The target is the 50S ribosome-binding protein YggL from Alistipes.

Target sequence: MKKRLRKKLHKGEFKELGFNLEFYYTGDYKANEEFFFQFFDRYDKFLSNLNIECIGGIGDYFSGFVTYIGRGTVTPEQRQNVIDWLEKQPEVTNITAGPLRDVWYDWD

Starting binder sequence: QNLLYFPPPEVLAQDSAEEALAIMDKALDEAVERSIKEGDSEELIAFIIAFYYRNKERIDRFFRKKKAQ

The predicted pose of the binder on its target:
């Protein structure tokens, strides 16, 4: 397949990948809202610095799909960086990170 | 308990941004209603609404990519 066609169809080196991410927040956001806002700010800034974002819900349970902002892909290194960062947060437990999946062709 | 929740696979599997946003709009209405009923602070309710708009922008970007195929 020629390079121009691979780019148009998002194949080969032009695949765009993301992954499902789930974890629990162990703080009590109703009892201490400021700690929750500070945690969320740290989390959101961490993702933004990697040029990735998470589409999904928040609360005691975070569930979303991590995708690259703009043209590009989430990499295995970025996925591992997210897991490693979350593991260091005292407010986070039960982290589940799904396999990298194609955002164009792999939706169940 | 979720502060604002919607199922990412269900939302992202929709055929269009409009259909995905309808699910998110319902989730927002339910989240705000629940927060009011539970006596949540105005700051927490404002956070829910701000987070919804950030997700709305992300959904719009995601579906623009799929449409541009």
């Amino acid at each position: 397949m020629k390079k121009r066609l691979r780019k148009k169809l998002h194949k080969g080196e032009f695949k765009e990948l993301g992954f499902n991410l789930e974890f629990y927040y162990t703080g009590d956001y109703k009892a201490n809202e400021e700690f929750f806002f500070q945690f969320f700010d740290r989390y959101d800034k961490f993702l933004s610095n990697l040029n990735i974002e998470c589409i999904g819900g928040i609360g005691d349970y975070f569930s979303g799909f991590v995708t690259y902002i703009g043209r590009g892909t989430v990499t295995p290194e970025q996925r591992q960086n997210v897991i490693d960062w979350l593991e260091k947060q005292p407010e986070v437990t039960n982290i589940t990170a799904g396999p990298l999946r194609d955002v164009w062709y792999d939706w169940d | 308990q979720n502060l604002l929740y919607f199922p990412p696979p269900e939302v992202l599997a929709q055929d269009s941004a409009e259909e995905a946003l309808a699910i998110m709009d319902k989730a927002l209405d339910e989240a705000v209603e629940r927060s009011i009923k539970e006596g949540d602070s105005e700051e927490l309710i404002a956070f829910i609404i701000a987070f919804y708009y950030r997700n709305k922008e992300r959904i719009d970007r995601f579906f623009r990519k799929k449409k541009a195929q």

All structures and binding outcomes here are computed, not measured.

## Trial 1: Positions 8 and 58

What do P8D and R58F do to the starting binder, whose Pro8 has no steady contact and whose Arg58 forms salt bridges with target Asp44 and Glu53 and touches Cys54 and Ile55?

Together they are predicted to improve binding, so this design becomes the template, the best so far and the basis for further changes. Phe58 rests against target Ile55 and Thr67, while binder Asp8 only grazes the target. Nonpolar contact may outweigh the lost salt bridges, though neither change is tested alone here.

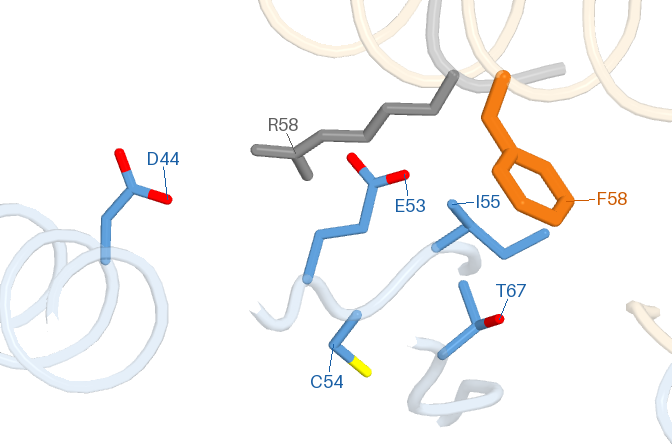
R58F beside target Asp44, Glu53, Ile55 and Thr67, with the old side chain gray, the new one orange and target residues blue. Only one of the repeated predictions is pictured each time, with dashes for its possible hydrogen bonds; some don't hold up in repeat predictions, and the text doesn't count them.

## Trial 2: Position 47

Binder Phe47 nestles among target Phe36, Phe37, Phe40 and Ile58. What happens when F47Y adds a hydroxyl?

Predicted affinity is lower, and the template stays. Tyr47 keeps target Phe37 and Phe40 but loses Phe36 and Ile58, suggesting that the longer, more polar side chain fits this hydrophobic patch poorly.

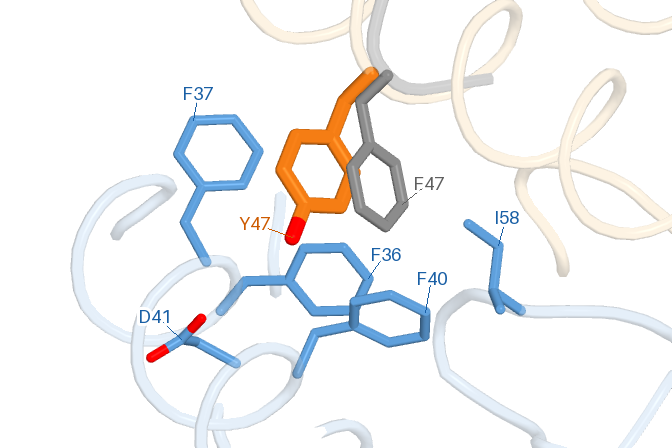
F47Y with target Phe36, Phe37, Phe40 and Ile58.

## Trial 3: Positions 9, 38, 41 and 65

How do P9V, E38D, S41K and K65Y fare? In the template, Pro9 grazes target Trp107, Glu38 pairs with target Lys30, Ser41 hydrogen-bonds to target Glu33, and Lys65 lies against target Trp104.

This variant is expected to be a far weaker binder and is dropped. It cannot be placed reliably on the target, so contacts cannot explain the loss.

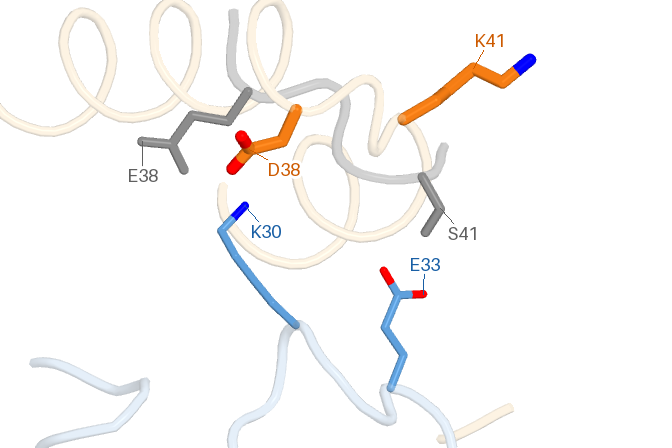
S41K and E38D near target Lys30 and Glu33, with the variant laid onto the template's pose.

## Trial 4: Position 2

Does N2D matter, given that binder Asn2 touches target Ile58 and Tyr61 and hydrogen-bonds to the latter's backbone?

Predicted affinity is about the same, and the template keeps Asn2. The aspartate only brushes the target, so the asparagine's contacts probably contribute little.

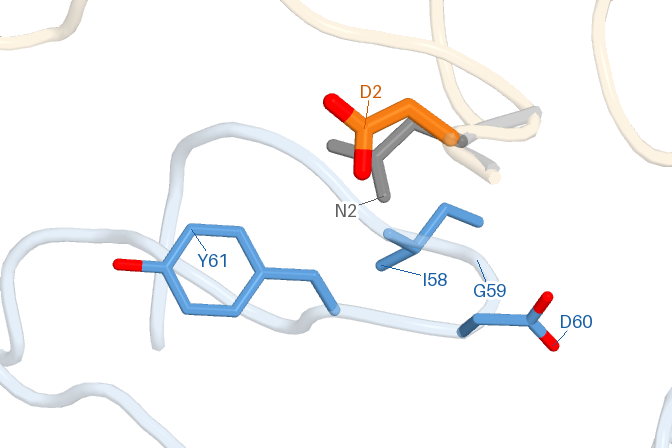
N2D beside target Ile58, Gly59, Asp60 and Tyr61.

## Trial 5: Position 8

Binder Asp8 skims target Asn20, Gly64, Phe65 and Trp107. What follows when D8P returns proline to this spot in helix 1?

The change is predicted to improve binding and enters the template. Pro8 settles against target Gly56, Gly64 and Phe65, and binder Tyr5 gains contacts nearby. A rigid, nonpolar ring probably suits these strands better than a charge. This also points to R58F as the helpful change in trial 1.

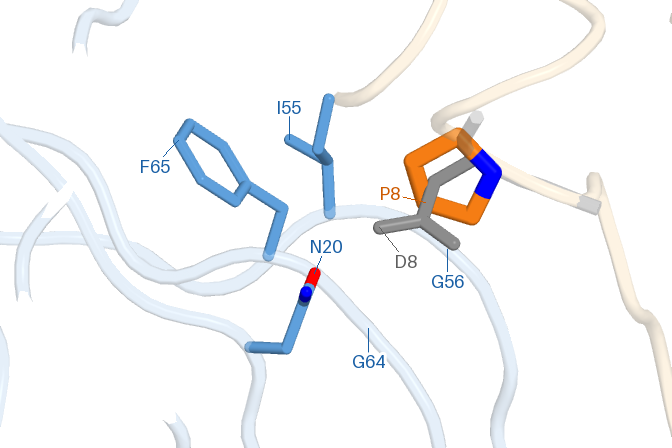
D8P with target Asn20, Gly56, Gly64 and Phe65.

## Trial 6: Position 62

What does F62Y do in helix 3, where binder Phe62 leans on target Val103 and Trp104?

Predicted affinity is higher, and Tyr62 is carried forward. It keeps both contacts and adds hydrogen bonds to target Trp107 and the Val103 backbone. Here the hydroxyl seems to find partners without displacing the ring.

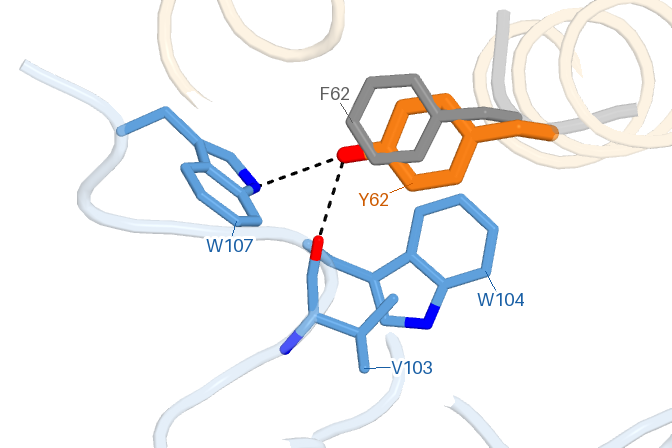
F62Y with target Val103, Trp104 and Trp107.

## Trial 7: Position 51

Binder Phe51 covers target Phe40, Gly56, Gly57 and Ile58. What is the effect of introducing a charge with F51R?

Binding is predicted to be essentially unchanged, so the template stays. Arg51 still touches target Ile58 and forms a salt bridge with target Asp44, which may offset the lost ring contacts.

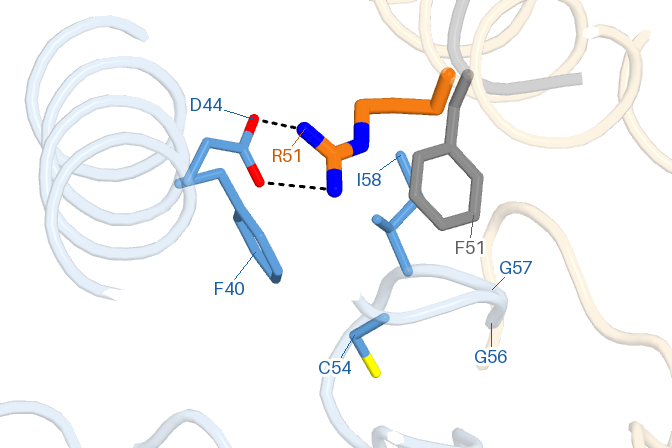
F51R with target Phe40, Asp44, Gly56, Gly57 and Ile58.

## Trial 8: Positions 4 and 12

What comes of L4M and L12F, where binder Leu4 shares a backbone hydrogen bond with target Ile58 and binder Leu12 touches target Trp107?

The pair is predicted to impair binding severely and is discarded. Both new residues keep those contacts, but binder Tyr5 loses target Gly57 and Ser63, and binder Pro8 loses target Gly64. The segment may shift, though the contacts do not fully explain so large a drop.

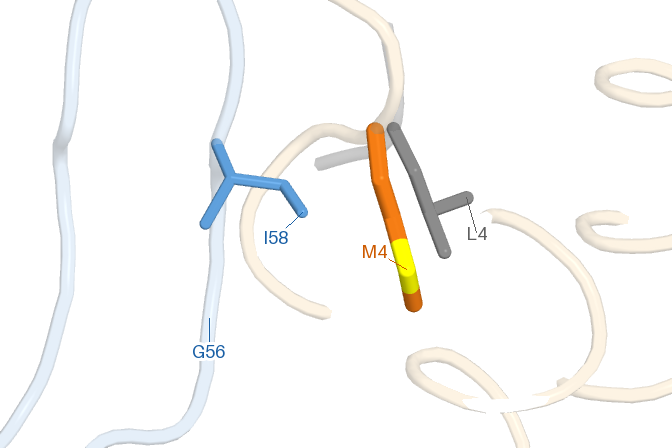
L4M beside target Gly56 and Ile58.

## Trial 9: Positions 9 and 47

Binder Pro9 rests on target Trp107, and binder Phe47 fills the hydrophobic patch. How does the design respond to P9D with F47I?

It is expected to be a weaker binder, and the template stands. Asp9 still meets target Trp107, while Ile47 loses target Phe36 and Ile58, as tyrosine did. Position 47 may need phenylalanine's shape as well as its hydrophobicity, although P9D could share the blame.

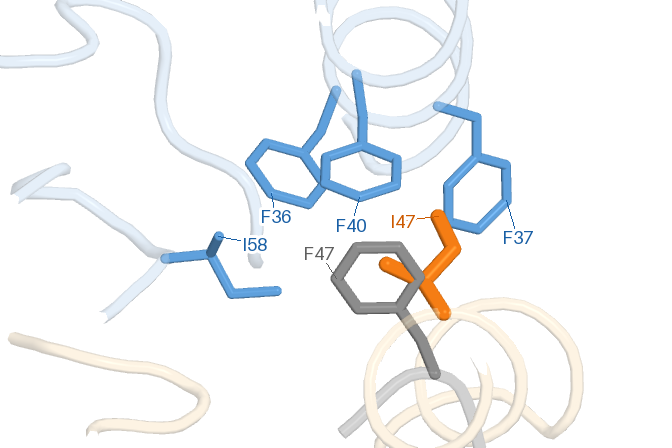
F47I with target Phe36, Phe37, Phe40 and Ile58.

## Trial 10: Position 9

What does P9N alone do, replacing the binder proline that lies against target Trp107?

Predicted affinity holds about level, and the template keeps Pro9. The asparagine retains that contact and hydrogen-bonds to target Asn20, a bond that may only repay the cost of shedding water.

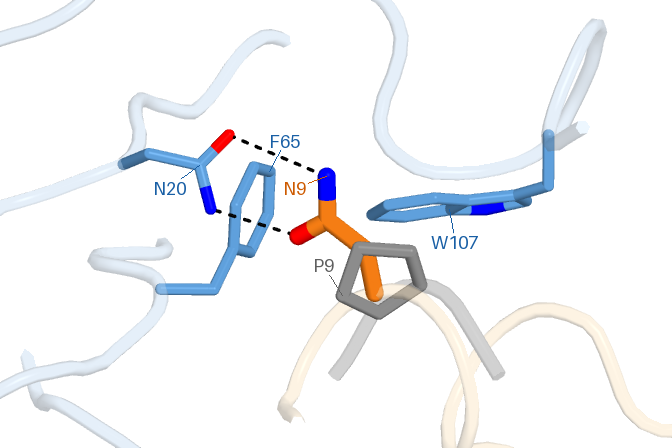
P9N with target Asn20, Phe65 and Trp107.

## Trial 11: Positions 3 and 5

Binder Leu3 touches target Tyr29, Phe36, Ile58 and Gly59 and pairs backbones with Ile58, while binder Tyr5 covers target Gly56, Gly57 and Ser63. What happens with L3S and Y5S?

Predicted affinity is far lower, and neither change is kept. Both serines scarcely reach the target, and binder Tyr62 loses its hydrogen bonds. Larger side chains probably anchor this loop, but their separate roles are unresolved.

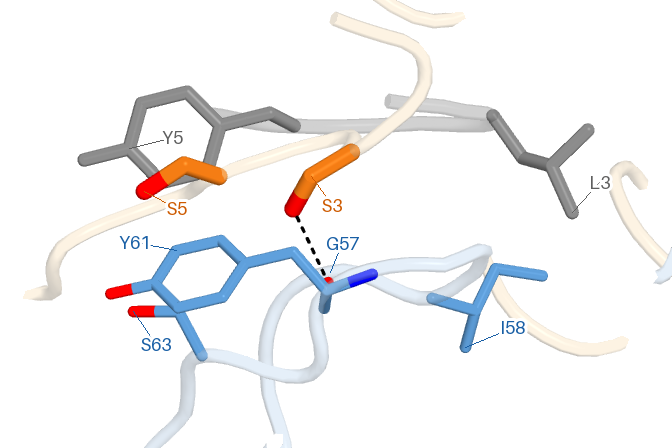
L3S and Y5S near target Gly57, Ile58, Tyr61 and Ser63, with the old binder laid onto the new pose.

## Trial 12: Positions 9 and 69

How does P9N fare alongside Q69M? Binder Pro9 contacts target Trp107, and the binder's terminal Gln69 only brushes target Lys8.

This variant is expected to be a stronger binder and becomes the template. Asn9 again bonds to target Asn20, and Met69 lies against target Leu9, His10, Trp104 and Tyr105. Since P9N alone was neutral, methionine's flexible, nonpolar chain probably supplies the gain, perhaps with help from Asn9.

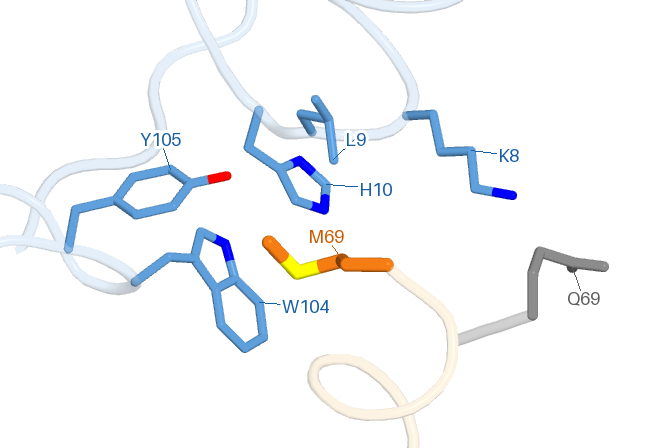
Q69M near target Leu9, His10, Trp104 and Tyr105, with the old binder laid onto the new pose.

## Trial 13: Positions 51 and 69

What results from F51R with M69Q, which replace the binder's ring over target Phe40 and Gly56 to Ile58 and its methionine at target Leu9, His10, Trp104 and Tyr105?

Binding is predicted to stay much the same, and the template is retained. Arg51 touches target Phe40 and Ile58 and pairs with Asp44, while binder Gln69 keeps only target His10 and Trp104. A gain at one site may mask a loss at the other.

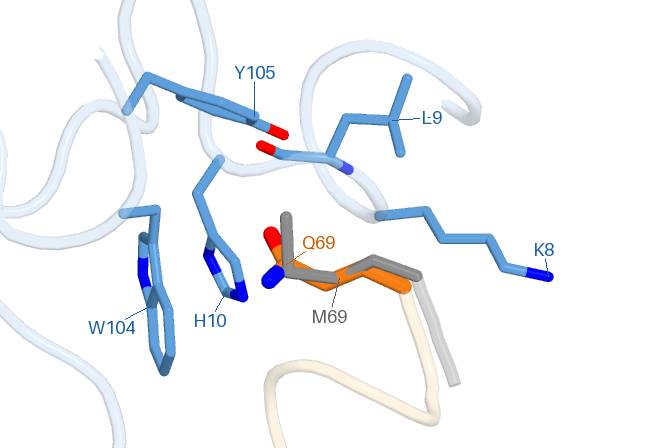
M69Q with target Leu9, His10, Trp104 and Tyr105.

## Trial 14: Positions 4, 50, 51 and 62

What do L4F, A50K, F51R and Y62F do together? In the template, Leu4 pairs backbones with target Ile58, Ala50 has no steady contact, Phe51 covers target Phe40 and Gly56 to Ile58, and Tyr62 hydrogen-bonds to target Val103 and Trp107.

They are predicted to improve binding, and all enter the template. Phe4 keeps the backbone bond, and Lys50 finds no steady partner. Arg51 touches target Phe40 and Ile58 and pairs with Asp44. Binder Phe62 loses the hydrogen bonds but stays against target Val103 and Trp104. The contacts do not single out a cause.

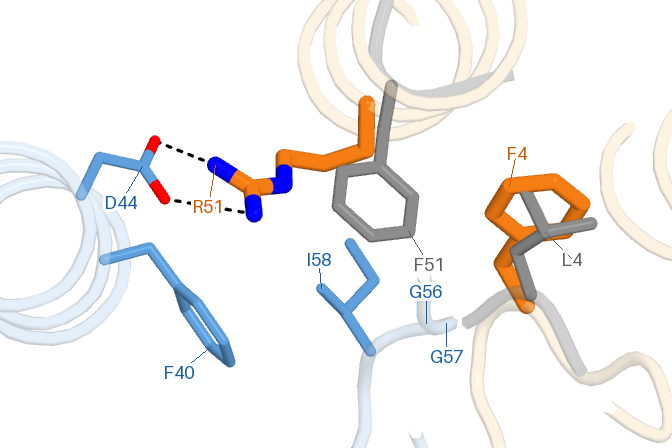
F51R and L4F with target Phe40, Asp44 and Ile58.

## Trial 15: Positions 47 and 69

Binder Phe47 occupies the hydrophobic patch, and binder Met69 meets target Leu9, His10 and Trp104. Where do F47R and M69Q lead?

Predicted affinity is much lower, so the template stays. Arg47 forms a salt bridge with target Asp41 but keeps only Phe37 of the patch, and binder Gln69 loses target Leu9. Because M69Q was tolerated in trial 13, a charge in the patch is the likelier cause.

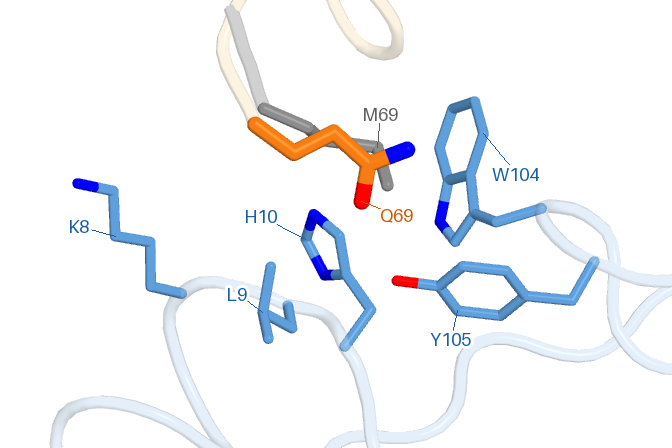
M69Q beside target Lys8, Leu9, His10 and Trp104.

## Trial 16: Positions 4, 9, 31 and 66

What about F4L, N9K, A31M and K66R? In the template, Phe4 pairs backbones with target Ile58, Asn9 meets target Asn20 and Trp107, Ala31 has no steady contact, and Lys66 leans on target Trp104.

The set is predicted to impair binding greatly and is rejected. Leu4 keeps the backbone bond and Met31 gains no steady contact, while Lys9 and Arg66 only graze the target. Their loosened contacts may matter, as may added bulk in binder helix 2, but no change is isolated.

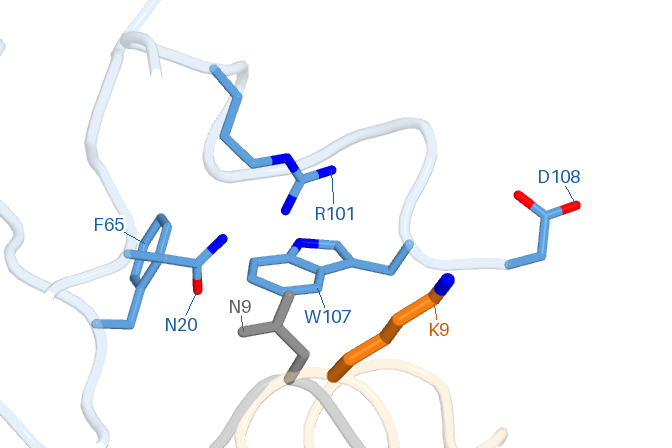
N9K with target Asn20, Trp107 and Asp108.

## What the target wants

The best design overall comes from trial 14 and is expected to be a far stronger binder than the start. It carries L4F, P9N, A50K, F51R, R58F and Q69M.

Final binder sequence: QNLFYFPPNEVLAQDSAEEALAIMDKALDEAVERSIKEGDSEELIAFIIKRYYRNKEFIDRFFRKKKAM

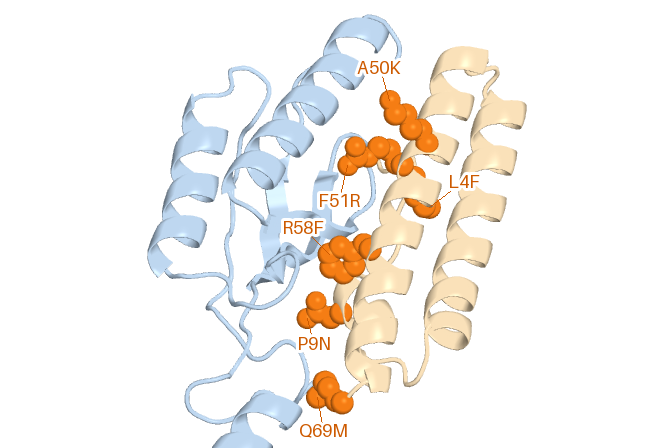
The final complex, with the target pale blue, the binder pale orange and side chains that differ from the start as orange spheres.

The predictions favor a largely nonpolar face on binder helix 3: Phe47 against target Phe36, Phe37, Phe40 and Ile58, Phe58 over target Ile55, and an aromatic residue at 62 beside target Trp104. Tyrosine is preferred at 62 when tested alone, though the best design has phenylalanine. Binder position 51 accepts phenylalanine or an arginine reaching target Asp44.

Toward the binder's ends, they favor backbone pairing with target Ile58, bulky Leu3 and Tyr5, proline at 8, and methionine at 69 alongside Asn9. They disfavor tyrosine at 47, probably isoleucine and arginine there too, aspartate at 8, and serines at both 3 and 5. A new hydrogen bond or salt bridge does not by itself ensure higher predicted affinity, especially if hydrophobic contact is lost in exchange.